# Side-chain requirements of a nanobody against a KTSC domain

The surface covered by the binder is a largely helical face of a bacterial KTSC domain-containing protein, where acidic and basic side chains lie among aromatic and aliphatic ones. The binder is a nanobody of 123 residues, numbered sequentially rather than by an antibody scheme.

Target sequence: MHLYANSRNSGVISYNIGTDYIVVRFNTGGTYTYSYRKAGIDHVERMKDLAQKGKGLNTYISRFVKDLYD

Starting nanobody: QVQLVESGGALVQPGGSLRLSCAASGFVSSISSMRWYRQAPGKEREWVAGIYFAKNFISYEDSVKGRFTISRDDARNTVYLQMNSLKPEDTAVYYCAAYTFGPGAYPPLYSYWGQGTQVTVSS

Predicted structure:
């Protein structure tokens, strides 16, 4: 797991990037996997980019992929 | 707006091969990914394979990996699904989908779908 750069001011603590998925850990204790199969490649790739930039990932998840975890 | 036309579905014997085509037209420059889904009778539509255009990333559902190959012809705005070692379990209507992001900072993702092409694998 990699520390999310904006973890201090975000609901996202950390993330892990696989070939066809991203795992996101939240400050509420939840850990969720967003895969190509369930969330789709476009969302997963956008989420990888946001995670690596350290900004906007929590907002993106809550708006577009909230229920699309594995 | 994107229009998709699938073709290539047929009846084949187990172990056979087919190549599906999905031709995209209309506002094709905005396409983020193209994907294949399938729906067997009485079942929900399932993702099969996809290609993400920005990075040319390709992925497959586990049950088809090693048997199916997705590819892209940019000049024709067409995506192909080469299906080898076909099994009766692959029998389904196969749908092509194109996904586009809308404008703006956090744009919604829109989907466009073809009418489907029937693949039947039977002895």
């Amino acid at each position: 797991m990699h520390l999310y750069a904006n973890s201090r001011n975000s609901g996202v603590i950390s993330y892990n990037i696989g070939t066809d998925y991203i795992v996101v850990r939240f400050n509420t204790g939840g850990t969720y996997t967003y895969s190509y199969r369930k969330a789709g490649i476009d969302h997963v790739e956008r989420m990888k980019d946001l995670a690596q930039k350290g900004k906007g990932l929590n907002t993106y998840i809550s708006r577009f992929v909230k229920d699309l975890y594995d | 707006q994107v229009q998709l036309v699938e073709s290539g579905g047929a009846l084949v014997q187990p172990g056979g091969s087919l190549r599906l085509s999905c031709a995209a037209s209309g506002f094709v420059s905005s396409i983020s990914s193209m994907r294949w889904y399938r729906q067997a009778p009485g079942k929900e539509r399932e993702w099969v394979a996809g290609i993400y255009f920005a990075k040319n990333f390709i992925s497959y559902e586990d049950s088809v990996k090693g048997r199916f190959t997705i590819s892209r012809d940019d000049a024709r705005n067409t995506v192909y699904l080469q299906m080898n070692s076909l099994k009766p379990e692959d029998t389904a209507v196969y749908y092509c989908a194109a996904y586009t992001f809308g404008p703006g900072a956090y744009p919604p993702l829109y989907s466009y779908w073809g009418q489907g092409t029937q693949v039947t694998v039977s002895s």

At the outset, target Asp42 meets all three complementarity-determining regions (CDRs) of the binder: Ser32, Ser33 and Arg35 of CDR1 supply polar partners, while Tyr52 of CDR2 and Phe101 and Leu109 of CDR3 pack around it.

Each variant is made from, and compared with, the best design so far, called the template. All structures and outcomes are computed predictions, and none has been confirmed by experiment.

## 1. Positions 32, 101 and 107

Mutating serine 32 to aspartate, phenylalanine 101 to leucine and proline 107 to glycine likely disfavors complex formation. In the template, Ser32 hydrogen-bonds to target Asp42, and Phe101 lies against target Asp42 and Arg46. The variant has no reliable pose, but charge repulsion, reduced packing and a looser CDR3 are all plausible causes.

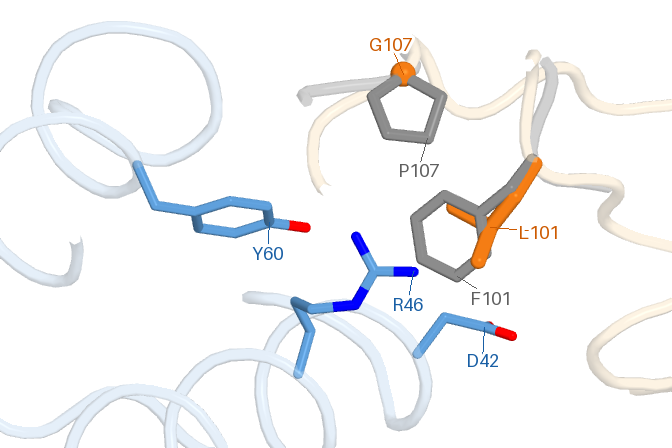
Phenylalanine 101 to leucine and proline 107 to glycine, overlaid on the template pose, with old side chains gray, new ones orange, and target Asp42, Arg46 and Tyr60 blue. Only one of the repeated predictions is pictured each time, with dashes for its possible hydrogen bonds; only those that persist from model to model count as bonds in the text.

## 2. Positions 32 and 108

The form carrying serine 32 to arginine and proline 108 to tyrosine is predicted to grip the target less tightly. Its placement is uncertain. Arginine complements target Asp42 in charge but may be too long to replace serine's hydrogen bond, while Pro108, which only grazes target Phe64, may help shape CDR3.

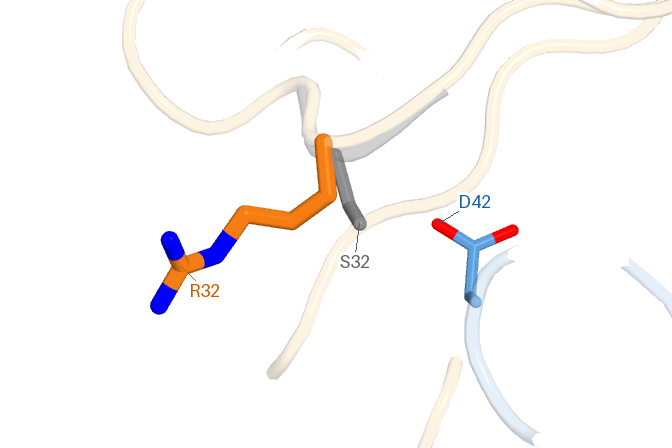
Serine 32 to arginine beside target Asp42, overlaid on the template pose.

## 3. Positions 52 and 106

Consider tyrosine 52 to aspartate with tyrosine 106 to phenylalanine: predicted affinity is lowered. Template Tyr52 covers target Ile41, Asp42 and Glu45, and Tyr106 in CDR3 meets target Phe64. The new contacts are unresolved, although a carboxylate beside two target acids seems more disruptive than a lost hydroxyl.

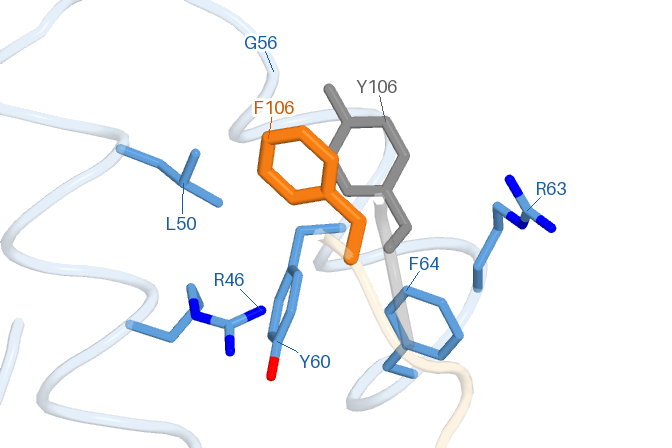
Tyrosine 106 to phenylalanine, with target residues including Tyr60 and Phe64.

## 4. Positions 32, 59 and 99

The expected effect of serine 32 to threonine, serine 59 to aspartate and tyrosine 99 to lysine is a reduction in binding. Ser59 in CDR2 rests on target Tyr36, and Tyr99 in CDR3 brushes target Asp42. No dependable complex emerges, so buried charge at 59 or a disturbed hydrogen bond at 32 remains conjecture.

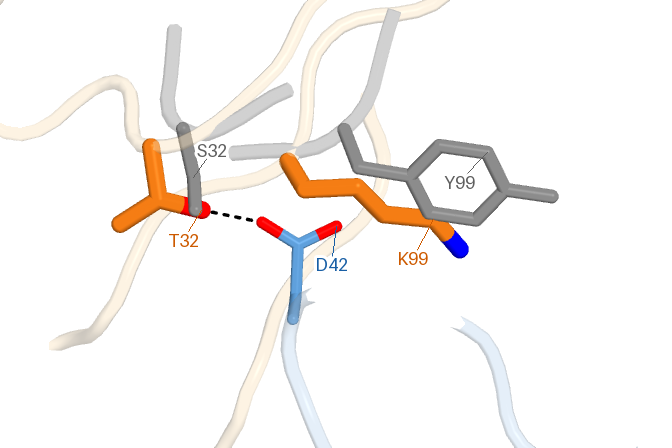
Serine 32 to threonine and tyrosine 99 to lysine near target Asp42.

## 5. Positions 106 and 107

Relative to the template, mutating tyrosine 106 to phenylalanine and proline 107 to serine makes a better predicted binder. The ring at 106 shifts from target Phe64 to target Gly56, Thr59 and Tyr60, and binder Gly104 gains a backbone hydrogen bond to target Arg46. Ser107, like proline, only skims target Arg46 and Phe64.

Losing the hydroxyl may ease burial of the ring, and losing proline may let CDR3 settle differently, but these contributions cannot be separated. Both mutations enter the template.

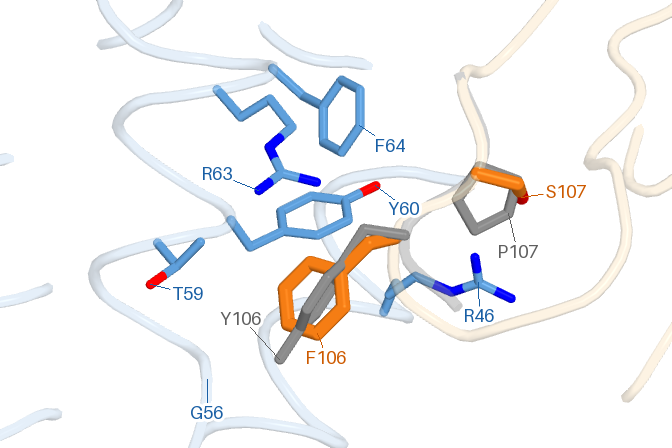
Tyrosine 106 to phenylalanine and proline 107 to serine, with target Arg46, Gly56, Thr59, Tyr60 and Phe64.

## 6. Positions 33 and 52

Mutating serine 33 to alanine and tyrosine 52 to glycine likely disfavors complex formation strongly. Ser33 hydrogen-bonds to target Asp42 through both backbone and side chain. Alanine lacks the hydroxyl and glycine removes the ring covering the same acid, which may explain why no clear pose is found.

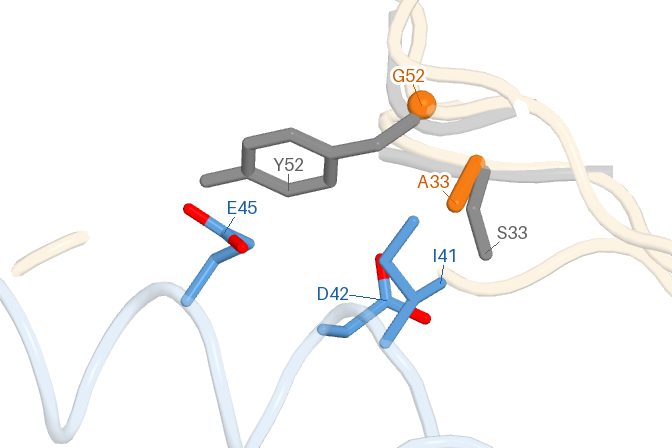
Serine 33 to alanine and tyrosine 52 to glycine on the template pose, with target Ile41, Asp42 and Glu45.

## 7. Positions 54, 105 and 106

With alanine 54 to isoleucine, alanine 105 to proline and phenylalanine 106 to glycine, the binder is predicted to grip far less tightly. Ala54 in CDR2 has no stable target contact, whereas the Ala105 backbone hydrogen-bonds to target Arg46. The new geometry is uncertain, but proline could distort that backbone, and glycine deletes the neighboring ring.

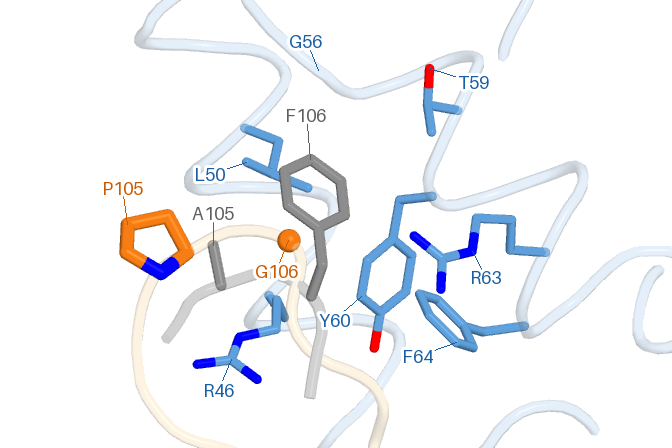
Alanine 105 to proline and phenylalanine 106 to glycine, with target Arg46, Gly56, Thr59 and Tyr60.

## 8. Positions 52, 99 and 106

Consider tyrosine 52 to glycine, tyrosine 99 to arginine and phenylalanine 106 to tyrosine: computed affinity falls sharply. The binder cannot be placed reliably. It loses the CDR2 ring and regains a hydroxyl at 106, and any attraction between Arg99 and target Asp42 apparently fails to compensate.

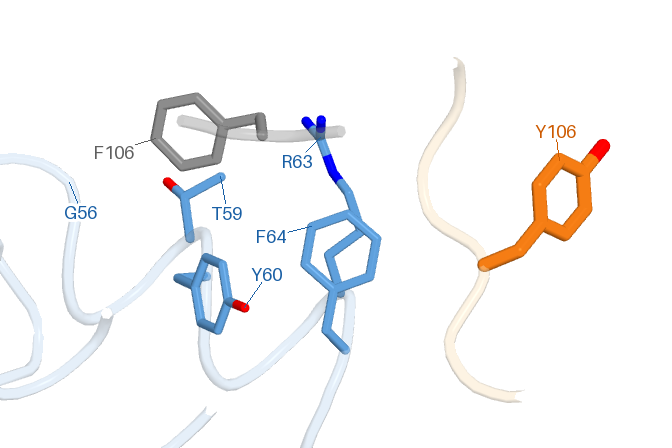
Phenylalanine 106 to tyrosine on the template pose, with target Gly56, Thr59 and Tyr60.

## 9. Positions 52 and 106

The modelled effect of tyrosine 52 to phenylalanine and phenylalanine 106 to serine is a reduction in binding. Phe52 retains target Ile41 and Glu45 but no longer packs against Asp42. Ser106 gives up target Gly56, Thr59 and Tyr60 for glancing contact with Arg46, Arg63 and Phe64. Either loss of packing could be responsible.

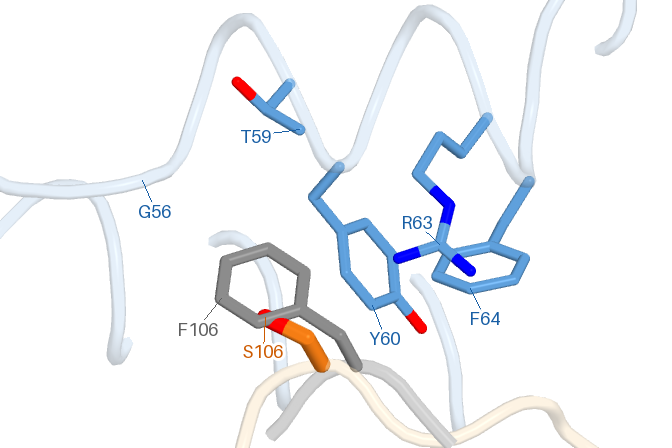
Phenylalanine 106 to serine, with target Gly56, Thr59, Tyr60, Arg63 and Phe64.

## 10. Positions 57 and 101

Mutating phenylalanine 57 to proline and phenylalanine 101 to leucine makes a much poorer predicted binder than the template. Phe57 in CDR2 lies against target Glu45, and Phe101 against target Asp42 and Arg46. No trustworthy pose remains, possibly because both rings are gone and proline strains the CDR2 backbone.

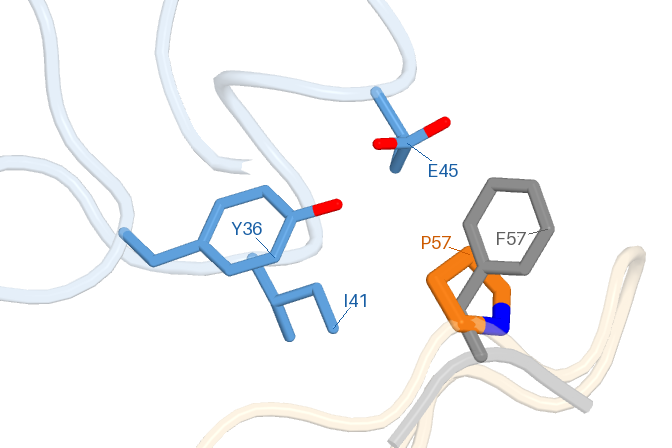
Phenylalanine 57 to proline, with target Tyr36, Ile41 and Glu45.

## 11. Positions 106 and 107

Mutating phenylalanine 106 to isoleucine and serine 107 to glutamate likely disfavors complex formation by a wide margin. The resulting contacts are unknown. Branched isoleucine may fit target Gly56, Thr59 and Tyr60 less well than a flat ring, and glutamate may be hard to accommodate despite nearby target Arg46.

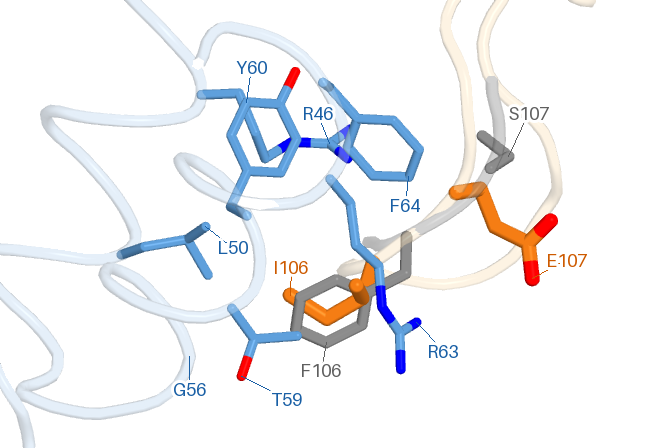
Phenylalanine 106 to isoleucine and serine 107 to glutamate, with target Arg46, Gly56, Thr59, Tyr60 and Phe64.

## 12. Positions 107 and 109

The form with serine 107 to glycine and leucine 109 to arginine is expected to hold the target far less tightly. Leu109 sits against target Asp42 and His43. The variant's pose is unresolved, but arginine might crowd an acid already paired with binder Arg35, while glycine might slacken CDR3.

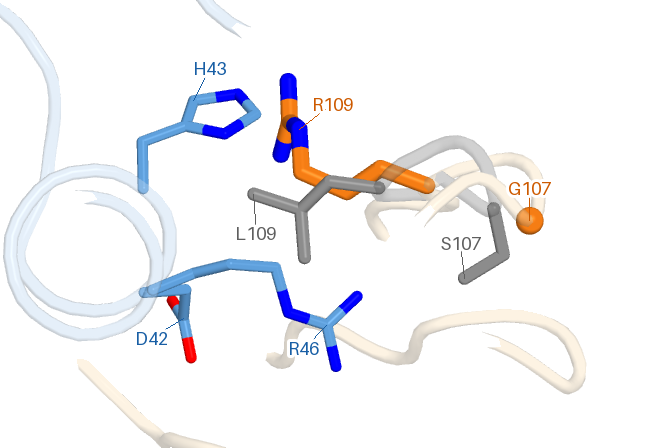
Serine 107 to glycine and leucine 109 to arginine on the template pose, with target Asp42, His43 and Arg46.

## 13. Positions 33 and 35

Consider serine 33 to arginine with arginine 35 to glutamine: predicted affinity is greatly lowered. Template Arg35 contacts target Gly40 and forms a salt bridge with Asp42, which neutral glutamine cannot reproduce. No convincing complex results, suggesting that a positive charge moved to 33 cannot replace the original bridge and serine hydrogen bonds.

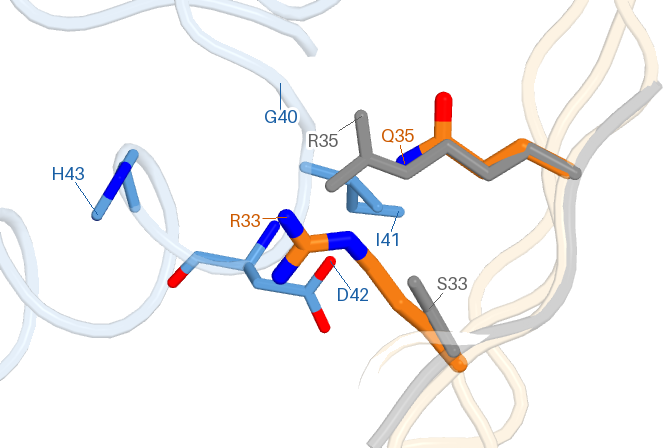
Serine 33 to arginine and arginine 35 to glutamine on the template pose, with target Gly40, Ile41, Asp42 and His43.

## 14. Positions 104 and 108

The computed effect of glycine 104 to aspartate and proline 108 to valine is a large reduction in binding. In this template, the Gly104 backbone bonds to target Arg46 and Pro108 rests on target Phe64. The new arrangement is uncertain, but glycine and proline have distinctive backbone preferences on which CDR3 may depend.

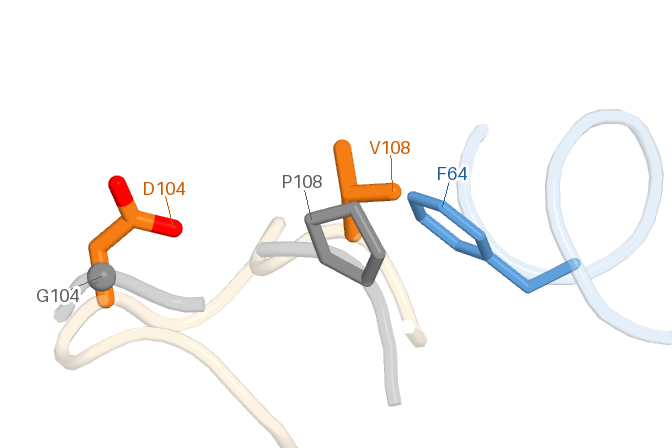
Glycine 104 to aspartate and proline 108 to valine, with target Phe64.

## 15. Positions 32 and 52

Relative to the template, serine 32 to histidine with tyrosine 52 to aspartate gives a far poorer predicted binder. Both original residues contact target Asp42. Without a reliable pose, one can only infer that histidine crowds this acid or that aspartate is repelled by it and by target Glu45.

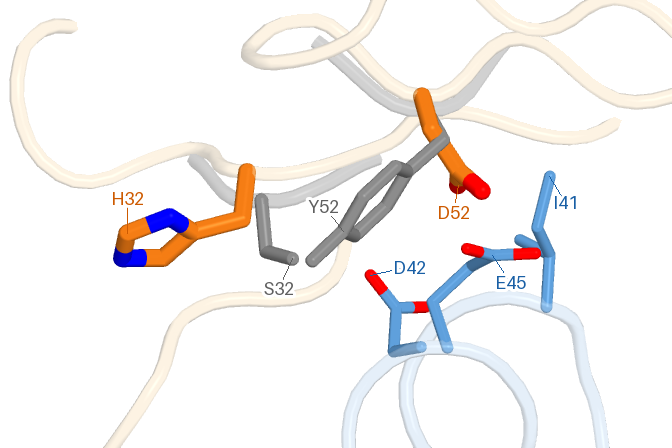
Serine 32 to histidine and tyrosine 52 to aspartate on the template pose, with target Ile41, Asp42 and Glu45.

## 16. Positions 28 and 105

Mutating valine 28 to threonine and alanine 105 to valine likely favors complex formation. Val105 keeps the backbone hydrogen bond to target Arg46, and its larger side chain reaches target Leu50. Position 28 in CDR1 makes no persistent target contact in either form, so added hydrophobic packing is the simpler explanation, though it is not tested alone. Both mutations are carried forward.

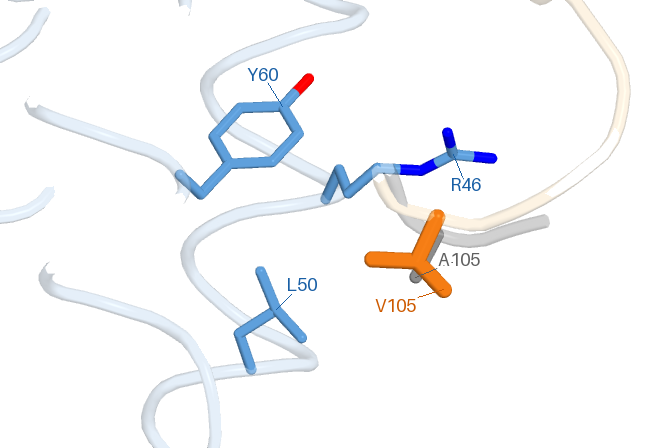
Alanine 105 to valine, with target Arg46, Leu50 and Tyr60.

## 17. Positions 53, 57 and 107

The form carrying phenylalanine 53 to tyrosine, phenylalanine 57 to isoleucine and serine 107 to alanine is predicted to grip more tightly. Ile57 keeps contact with target Glu45 and adds Ile41, while binder framework residue Trp47 gains packing against target Tyr36. Position 53 in CDR2 still lacks a steady partner, and Ala107 remains peripheral. A closer aliphatic fit at 57 may contribute, but credit belongs to the set, and all three join the template.

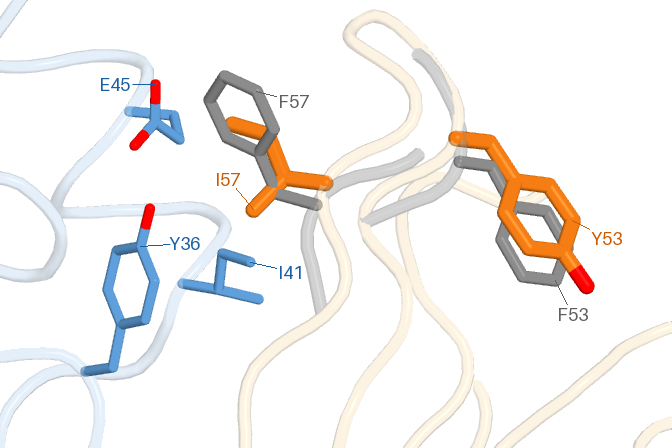
Phenylalanine 53 to tyrosine and phenylalanine 57 to isoleucine, with target Tyr36, Ile41 and Glu45.

## 18. Positions 52, 99 and 107

Consider tyrosine 52 to histidine, tyrosine 99 to aspartate and alanine 107 to glycine: predicted affinity is lowered. His52 keeps target Ile41 and Glu45 but loses Asp42, against which binder Asp99 now presses a like charge. The Ser33 backbone hydrogen bond and the Arg35 salt bridge to that acid also disappear. Binder Lys55 gains contacts with target Glu45, as does binder Phe106 with target Phe64, but these apparently do not offset the disruption.

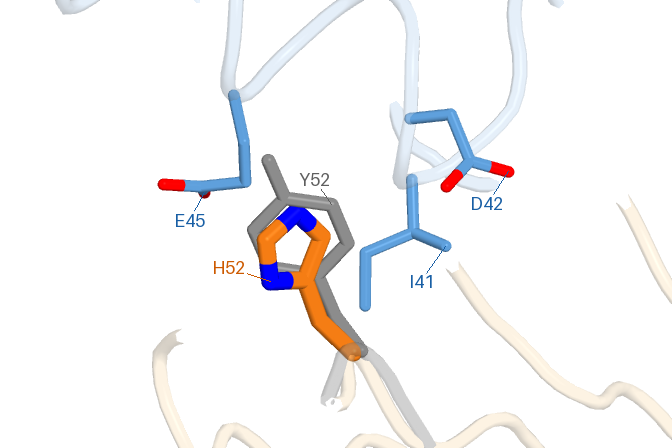
Tyrosine 52 to histidine, with target Ile41, Asp42 and Glu45.

## What the target asks of a binder

Variant 17 is the best design overall and is predicted to bind far better than the start. It combines Thr28, Tyr53, Ile57, Val105, Phe106 and Ala107.

Final nanobody: QVQLVESGGALVQPGGSLRLSCAASGFTSSISSMRWYRQAPGKEREWVAGIYYAKNIISYEDSVKGRFTISRDDARNTVYLQMNSLKPEDTAVYYCAAYTFGPGVFAPLYSYWGQGTQVTVSS

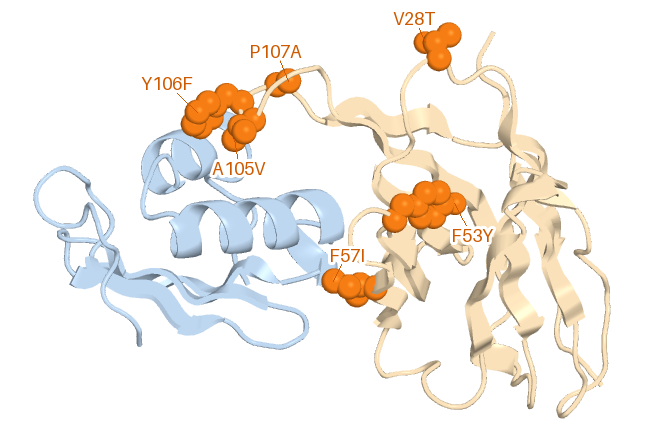
The final complex, with the target pale blue, the binder pale orange, and side chains that differ from the start as orange spheres.

The predictions favor a binder that surrounds target Asp42 with serines at 32 and 33, arginine at 35, and packing from Tyr52, Phe101 and Leu109. Alongside, binder Lys55 pairs with target Glu45 and Asp49, aliphatic Ile57 covers target Ile41 and Glu45, and binder Trp47 and Ser59 meet target Tyr36. In CDR3, they favor a backbone at 104 and 105 that hydrogen-bonds to target Arg46, valine at 105 against target Leu50, phenylalanine at 106 against target Gly56, Thr59 and Tyr60, and alanine or serine at 107.

Because the mutations come in groups, rules for single positions remain inferences. On that basis, the predictions argue against acidic side chains near target Asp42, bulkier replacements for the serines that bond to it, extra positive charges at the expense of existing contacts, loss of the rings at 52, 101 and 106, and new prolines or glycines in the contacting loops.